The starting design was a nanobody modelled against a DUF3775 domain-containing protein from Bacillus. It sat across a largely helical surface, using all three binding loops (CDRs) and part of its framework. Every structure and binding effect described here was computed, not measured.

Target sequence: MLGEMNVILKGVIKLARDRRLFYEQLDKGDSGSSPQDIIDFSKSPEGQELAKKEELLENYLKELDFDTVKNIQTIMYLGRDKDYNKEDTPEEIYRKEREYFDSQGWNSQDIEINKIVEKAPLDKYLEDGLEILKITTLK

Starting nanobody: QLQLVESGGGLVQAGGSMRLSCAASGTISTFFLGWHRQAPGKQRELVAKIIWDITNADDSVKGRFTISRDNTKNTVYLQMNSLKVEDTAVYYCAALSLRDEGVLYWGQGTQVTVSS

This is the structural model for those sequences.
């Protein structure tokens, strides 16, 4: 179930970390910004690089099948919320978490991808989820 | 082209609360989203912004105003609490797509008037 997922998750985590670390070195909040300041940022080399990193992450996720996207989202929320029975095995933790989301129903693939892309720090949520599930990303 | 329509403005008593909404005609999940305001005789200025799950508010409204969004409804919100007379302005929703050479989309604005 998670063998091929290790490679995919490593890719998502890397792209998410690259995006987050780049952003954290740029804008730490900006009181009094004008509309022109925002436009100027978007055209700057820094704004363009952020856009590229966002696009890389988004496109990576869009190439995945929907079941894979559901797995990533399940792991992400597990890592963020850490709401699981600590006496369960990793396999049971994942199964129960995935079954919960399955029972709630899924929106379209595009919507579910957007939920992943909008999370920050996405890389840390995924890493924490993998740690809970005792999954090591090889290489 | 993305269209933005604000609603929820009006007259409110100082110390009161108001929630602004901004309905978008399409997906906004990857946009830099914000609320700006323009008081009479002043330049339009950023009030609060959200990218991903990261929010930030101008120092003048920090702790009083909260930006949020609901991507399933393509809607951005501004919750305004402890309103002051100096918050009186036209409030504009804005969305920036980095992919479109930095095109900044604006709504038509909604008036917020805070009476003493």
């Amino acid at each position: 179930m998670l063998g091929e997922m290790n490679v995919i998750l490593k890719g998502v985590i890397k792209l998410a970390r690259d995006r987050r670390l780049f952003y954290e070195q740029l804008d730490k909040g900006d009181s009094g910004s004008s509309p022109q300041d925002i436009i100027d940022f978007s055209k700057s080399p820094e704004g363009q690089e952020l856009a590229k990193k966002e696009e890389l992450l988004e496109n990576y996720l869009k190439e995945l099948d929907f079941d894979t996207v559901k797995n990533i989202q399940t792991i992400m929320y597990l890592g963020r919320d850490k709401d699981y029975n600590k006496e369960d095995t990793p396999e049971e933790i994942y199964r129960k978490e995935r079954e919960y989301f399955d029972s709630q129903g899924w929106n379209s693939q595009d919507i579910e991808i957007n939920k992943i892309v909008e999370k920050a720090p996405l890389d840390k949520y995924l890493e924490d989820g993998l740690e809970i599930l005792k999954i090591t990303t090889l290489k | 082209q993305l269209q933005l329509v604000e609603s929820g403005g009006g007259l409110v008593q100082a110390g009161g609360s108001m929630r602004l909404s901004c309905a978008a005609s399409g997906t906004i999940s990857t946009f830099f989203l914000g609320w700006h305001r323009q008081a009479p005789g002043k330049q339009r200025e950023l009030v609060a912004k959200i990218i991903w799950d990261i929010t930030n508010a101008d120092d003048s409204v920090k702790g009083r105003f909260t930006i949020s969004r609901d991507n399933t409804k393509n809607t951005v919100y501004l919750q305004m609490n402890s309103l002051k007379v100096e918050d009186t302005a036209v409030y504009y929703c804005a969305a920036l797509s980095l992919r479109d050479e930095g095109v900044l989309y604006w709504g038509q604005g909604t008036q917020v008037t805070v009476s003493s």

The binder's CDR1 lay against target Asn114 and Val117, while CDR2 placed Trp52 among target Arg19, Tyr23 and Leu50. CDR3 followed the target from Pro35 to Glu58, and the framework met target Ser33 and Pro35. Each variant carried swaps in the nanobody and was compared with the parent sequence, the best design up to that point.

The first variant combined Phe32 to Glu in CDR1 with Asn56 to Gly in CDR2. Phe32 had rested on target Phe41 and Leu50, while Asn56 grazed target Lys28 and Asp30. Predicted affinity fell sharply, and no reliable pose emerged. A carboxylate beside nonpolar residues may have been costly, although glycine could also have loosened CDR2.

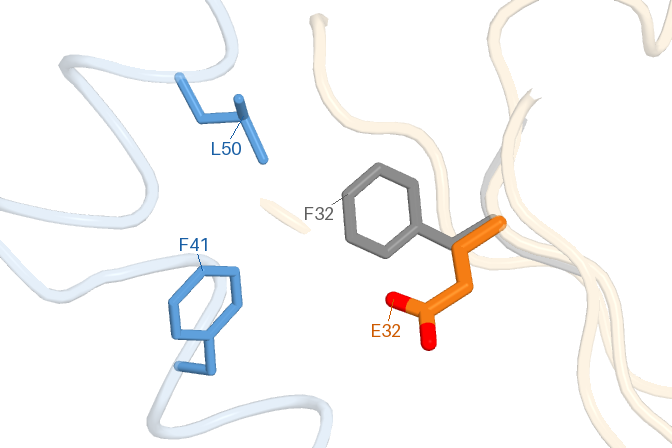
Phe32 to Glu beside target Phe41 and Leu50, with the old side chain gray, the new one orange and target residues blue. Throughout, dashed lines are the polar contacts of just the one model drawn; the description keeps to bonds found in a majority of the models.

Ser29 to Arg in CDR1 came with Leu104 to Val in CDR3. The serine had hydrogen-bonded to target Asn114, and the leucine had covered target Pro35 and Ile39. Predicted binding was much weaker. The binder could not be placed confidently, perhaps because arginine crowded its site or valine offered too little nonpolar surface.

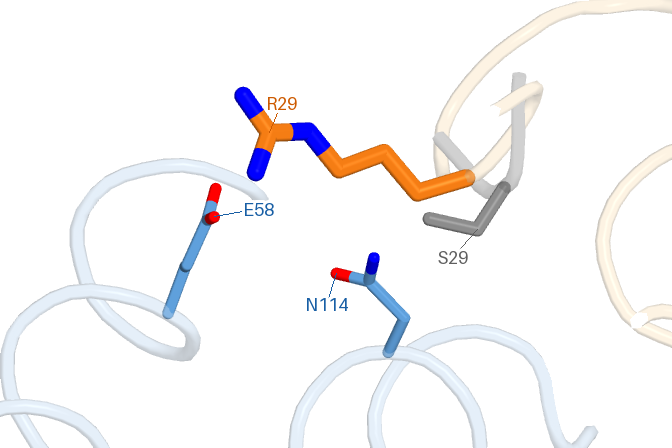
Ser29 to Arg with target Glu58 and Asn114.

In CDR2, Asp53 to Asn was paired with Asn56 to Asp. Asp53 had touched target Lys119 and shared a backbone hydrogen bond with the like-charged target Glu118; Asn56 was peripheral. The result was a predicted loss. Asn53 kept that bond and added one to target Ala120, but Asp56 found no steady partner, possibly repelled by nearby target Asp30.

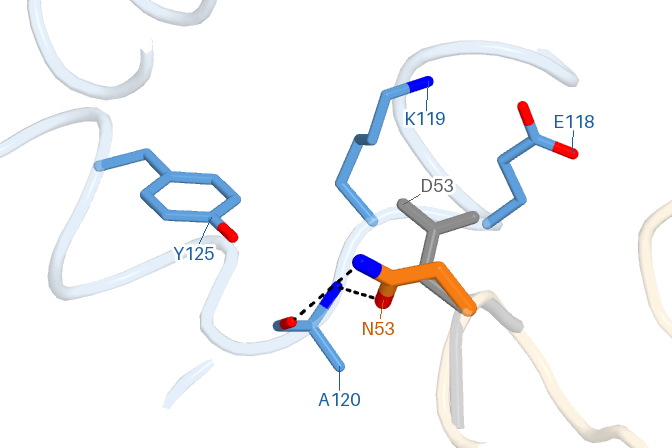
Asp53 to Asn among target Glu118, Lys119, Ala120 and Tyr125.

Thr30 to His, Asp53 to Glu and Glu101 to Pro altered each CDR in turn. The old residues had met target Val117, Glu118 and Lys119, with Glu101 just brushing target Ser42 and Lys43. Predicted affinity rose, and this became the parent sequence. Glu53 formed a salt bridge with target Lys119, Pro101 settled against target Ser42 and Lys43, and the binder's Gly102 backbone bonded to that serine. His30 only grazed target Glu54. Longer reach at position 53 and a stiffer CDR3 were plausible contributors, but neither was isolated.

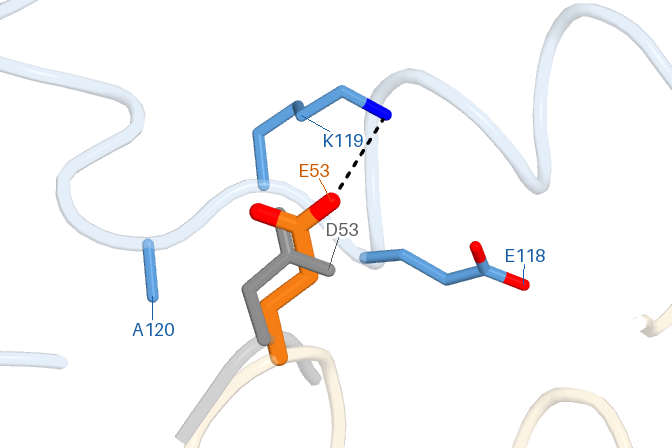
Asp53 to Glu beside target Glu118, Lys119 and Ala120.

Next came Phe32 to Leu and, in CDR2, Ile51 to Leu. Phe32 had contacted target Phe41 and Leu50, and Ile51 target Tyr23. The pair was expected to help and was carried forward. Leu51 stayed on the tyrosine, while Leu32 only skimmed the target. Framework Asp59 gained hydrogen bonds to target Ser31, and binder Glu53 lost its salt bridge. These contacts did not clearly explain the gain.

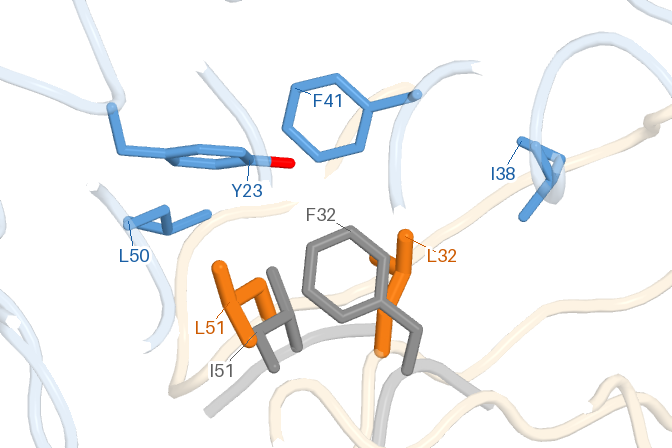
Phe32 to Leu and Ile51 to Leu with target Tyr23, Ile38, Phe41 and Leu50.

Ser29 to Arg, Leu51 to Arg and Glu53 to Arg replaced residues lying against target Asn114, Tyr23 and the Glu118 to Ala120 stretch, respectively. A large predicted loss followed, with no dependable pose. The long, positive side chains may have been hard to accommodate at such close contacts.

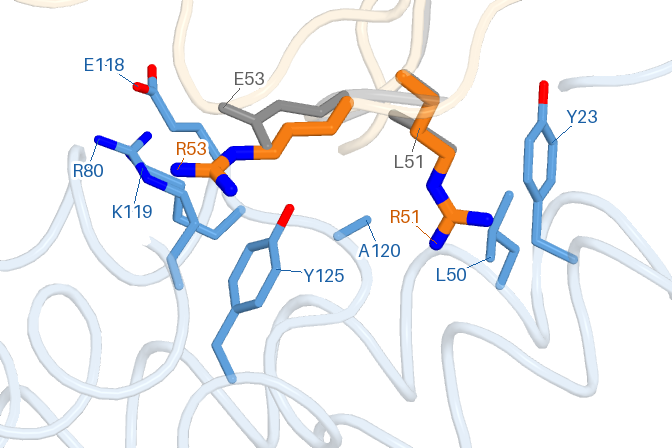
Glu53 to Arg and Leu51 to Arg, laid onto the parent's pose, near target Tyr23, Leu50, Glu118 and Lys119.

Within CDR3, Leu98 to Asn accompanied Gly102 to Glu. Leu98 had lain against target Leu50, Ala51 and Glu54, and the Gly102 backbone had bonded to target Ser42. Predicted binding weakened greatly. Asn98 no longer reached target Leu50, and Glu102 leaned on target Lys43 without the bond, which binder Pro101 took over. Reduced nonpolar cover or the loss of glycine's backbone freedom could have been responsible.

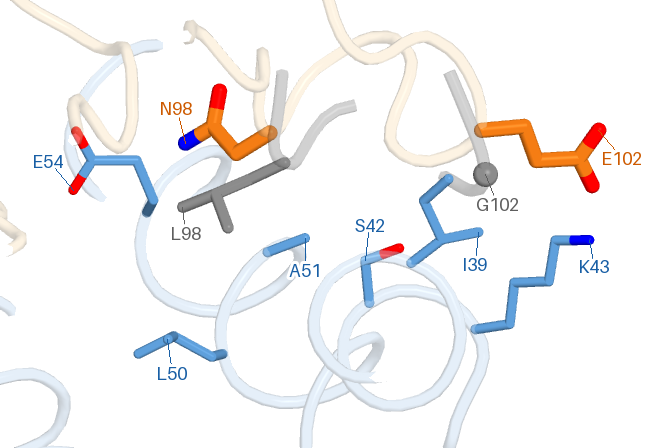
Leu98 to Asn and Gly102 to Glu with target Ser42, Lys43, Leu50, Ala51 and Glu54.

Asn56 to Ser and Pro101 to Gly changed a glancing contact near target Asp27 and a firmer one with target Ser42 and Lys43. Together they were expected to hurt. Gly101 scarcely reached the proline's partners, and binder Leu104 left target Pro35, suggesting that the ring had helped position CDR3.

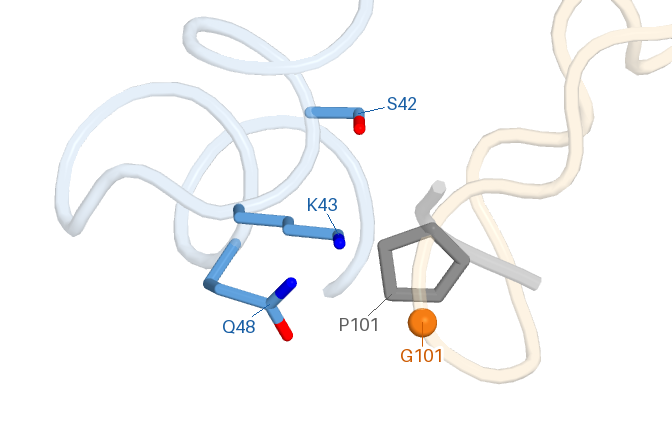
Pro101 to Gly near target Ser42, Lys43 and Gln48.

Another CDR3 variant carried Leu96 to Asn, Pro101 to Ala and Leu104 to Phe, at positions that had covered target Pro35, Ile38, Ile39, Ser42 and Lys43. Predicted affinity dropped steeply. Asn96 hydrogen-bonded to target Ile38 and Ser42, but Phe104 missed target Pro35, and binder Leu98 lost target Leu50 and Ala51. The new polar bonds apparently could not repay the disturbed packing.

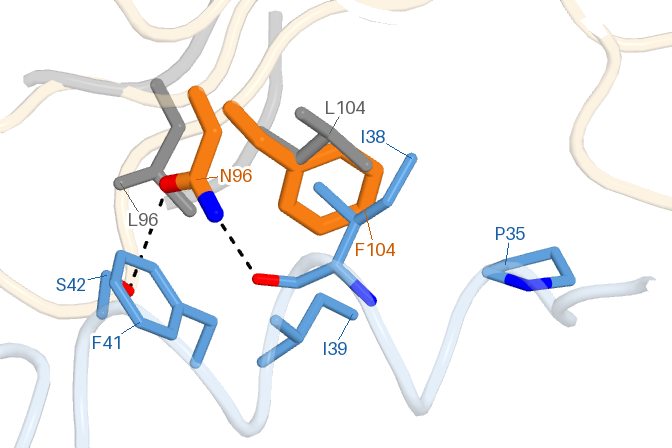
Leu96 to Asn and Leu104 to Phe along target Pro35, Ile38, Ile39 and Ser42.

Lys49 to Trp and Trp52 to Glu both lay in CDR2. Lys49 had lightly touched target Tyr23 and Asp27, whereas Trp52 had nestled among target Arg19, Tyr23, Leu50, Glu118 and Ala120 and bonded to target Glu54. The predicted loss was large, and the pose became uncertain. Glutamate probably could not fill the space left by the indole ring, though added bulk at position 49 may also have mattered.

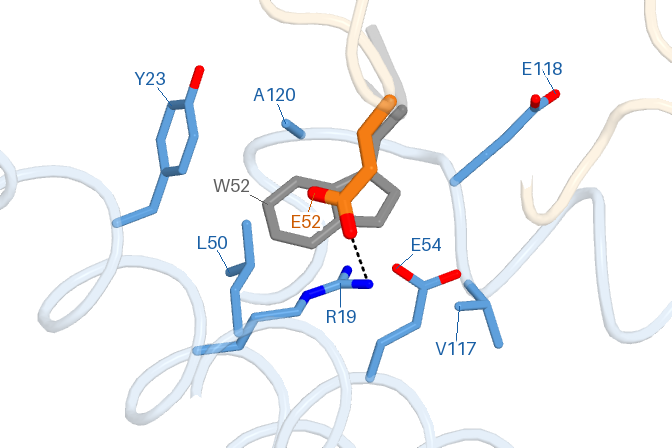
Trp52 to Glu amid target Arg19, Tyr23, Leu50, Glu54 and Glu118.

Ser29 to Thr was tried with Ser97 to His in CDR3. Ser29 had rested on target Asn114, and Ser97 had no consistent partner. Predicted binding was stronger, so both swaps entered the parent sequence. Thr29 added contact with target Val117 and a hydrogen bond to target Glu118, while binder Arg99 gained a salt bridge to target Glu54. Threonine's extra methyl group plausibly suited the valine, although His97, still without a steady contact, could have acted indirectly.

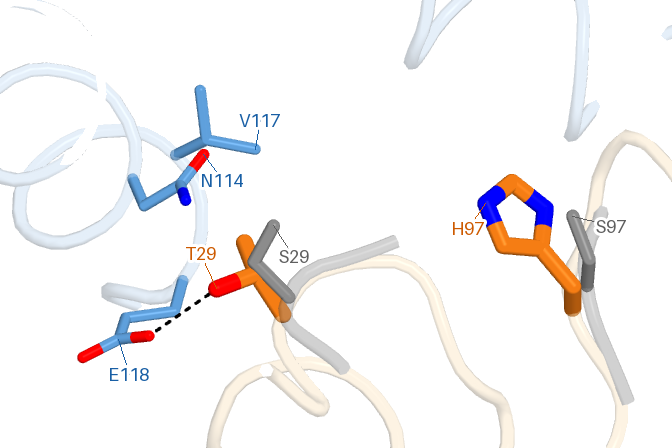
Ser29 to Thr and Ser97 to His, with target Asn114, Val117 and Glu118.

Leu96 to Lys and Pro101 to Ser replaced residues that both sat on target Ser42, with the proline also meeting target Lys43. Predicted affinity fell. Lys96 shifted to target Ile38, and Ser101 lost the lysine contact. A charge beside isoleucine or a more mobile loop might explain the decline.

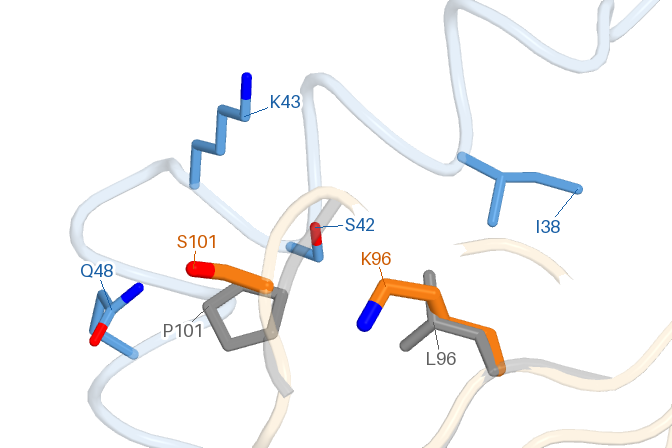
Leu96 to Lys and Pro101 to Ser near target Ile38, Ser42 and Lys43.

Trp52 to Asp and Gly102 to Met altered the broad contact around target Tyr23 and the residue bonded to target Ser42. This variant was expected to hurt considerably. No trustworthy pose remained, perhaps because aspartate left the tryptophan's site unfilled or methionine strained CDR3.

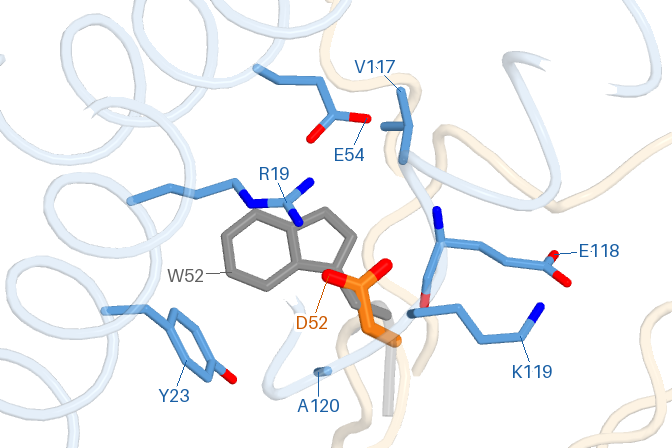
Trp52 to Asp with target Arg19, Tyr23, Glu54 and Glu118.

Thr29 to Tyr, Trp52 to Glu and Asn56 to His were then combined. On the target, Thr29 had engaged Asn114, Val117 and Glu118, Trp52 the site around Tyr23, and Asn56 the residue Asp27. Predicted binding was far weaker. Tyr29 and His56 kept those partners, but Glu52 retained only target Arg19, through a salt bridge. That ion pair was probably a poor substitute for broad aromatic packing.

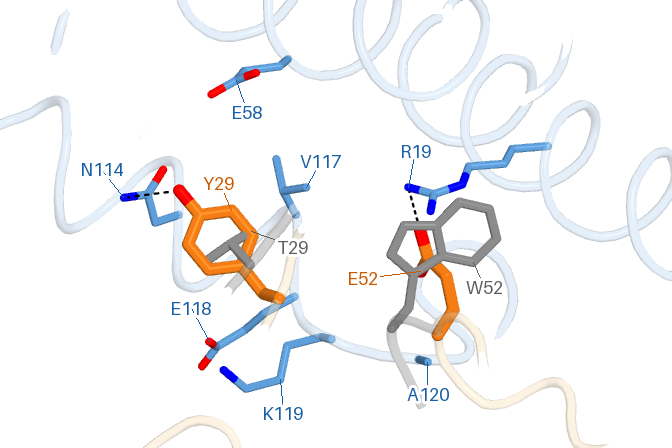
Trp52 to Glu and Thr29 to Tyr with target Arg19, Asn114, Val117 and Glu118.

Lys49 to His came with Leu51 to Trp. In this parent, Lys49 formed salt bridges with target Asp27 and Asp30, and Leu51 touched target Tyr23 and Leu50. Predicted affinity fell markedly. Trp51 spread to target Arg19 and Glu54, but His49 lost the bridges and CDR1 gave up contacts. Lost charge pairing, crowding by the larger ring, or both were likely causes.

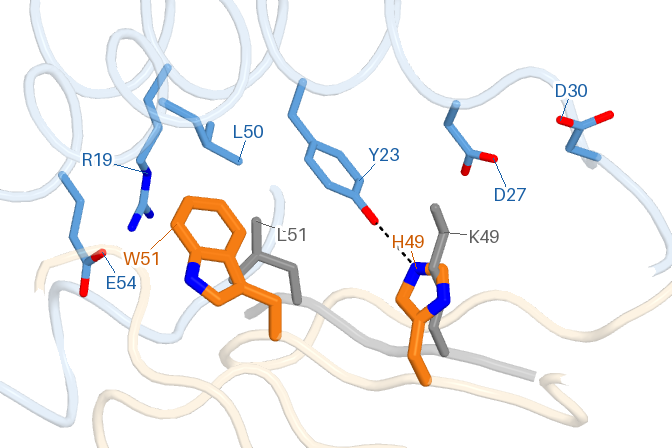
Leu51 to Trp and Lys49 to His among target Tyr23, Asp27, Asp30 and Leu50.

Arg99 to Thr and Pro101 to Tyr changed CDR3 residues that had, respectively, paired with target Glu54 and Glu58 and rested on target Ser42 and Lys43. The outcome was a predicted loss. Thr99 touched target Ala51 and Glu55, and Tyr101 moved to target Gln48. These contacts seemingly did not replace the salt bridges and the proline's fit.

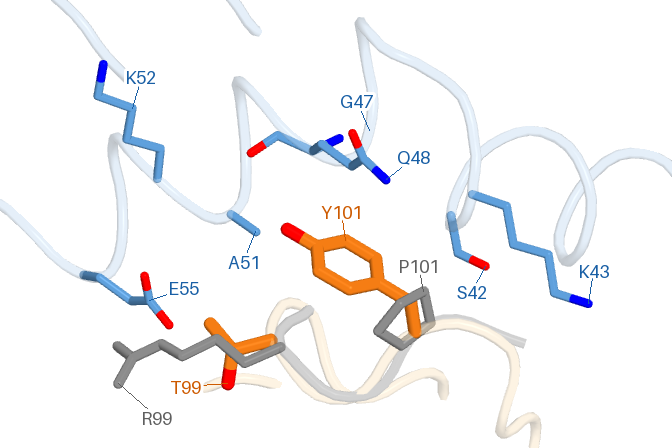
Arg99 to Thr and Pro101 to Tyr near target Ser42, Lys43, Gln48, Ala51 and Glu55.

The best design overall therefore carried Ser29 to Thr, Thr30 to His, Phe32 to Leu, Ile51 to Leu, Asp53 to Glu, Ser97 to His and Glu101 to Pro. Its predicted binding was far stronger than that of the start, and its interface was modelled with confidence.

Final nanobody: QLQLVESGGGLVQAGGSMRLSCAASGTITHFLLGWHRQAPGKQRELVAKILWEITNADDSVKGRFTISRDNTKNTVYLQMNSLKVEDTAVYYCAALHLRDPGVLYWGQGTQVTVSS

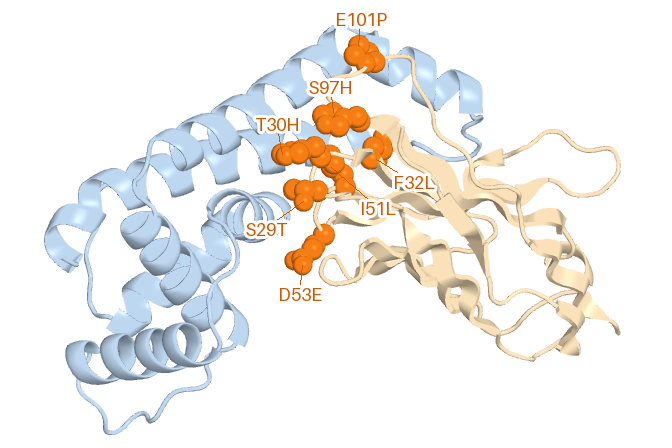
The final complex, with the target pale blue, the binder pale orange and side chains that differ from the start as orange spheres.

For this target, the predictions favored a large aromatic at binder position 52, flanked by moderate aliphatic residues at 51 and 54 against target Tyr23. They also favored positive charges at binder positions 49 and 99, facing target Asp27 and Asp30 on one side and target Glu54 and Glu58 on the other. In CDR1, compact Thr29 suited target Val117 and Glu118, and His30 ended up hydrogen-bonded to target Glu54 and Glu58. CDR3 fared best with leucines at 96, 98 and 104, and with Pro101 and Gly102 against target Ser42. Because swaps always came in groups, these preferences remain inferences. On that basis, the predictions argued against acids at binder positions 32 and 52, very large side chains at 29 and 51, polar replacements for Leu96 or Leu98, and removal of the proline, glycine or charged anchors.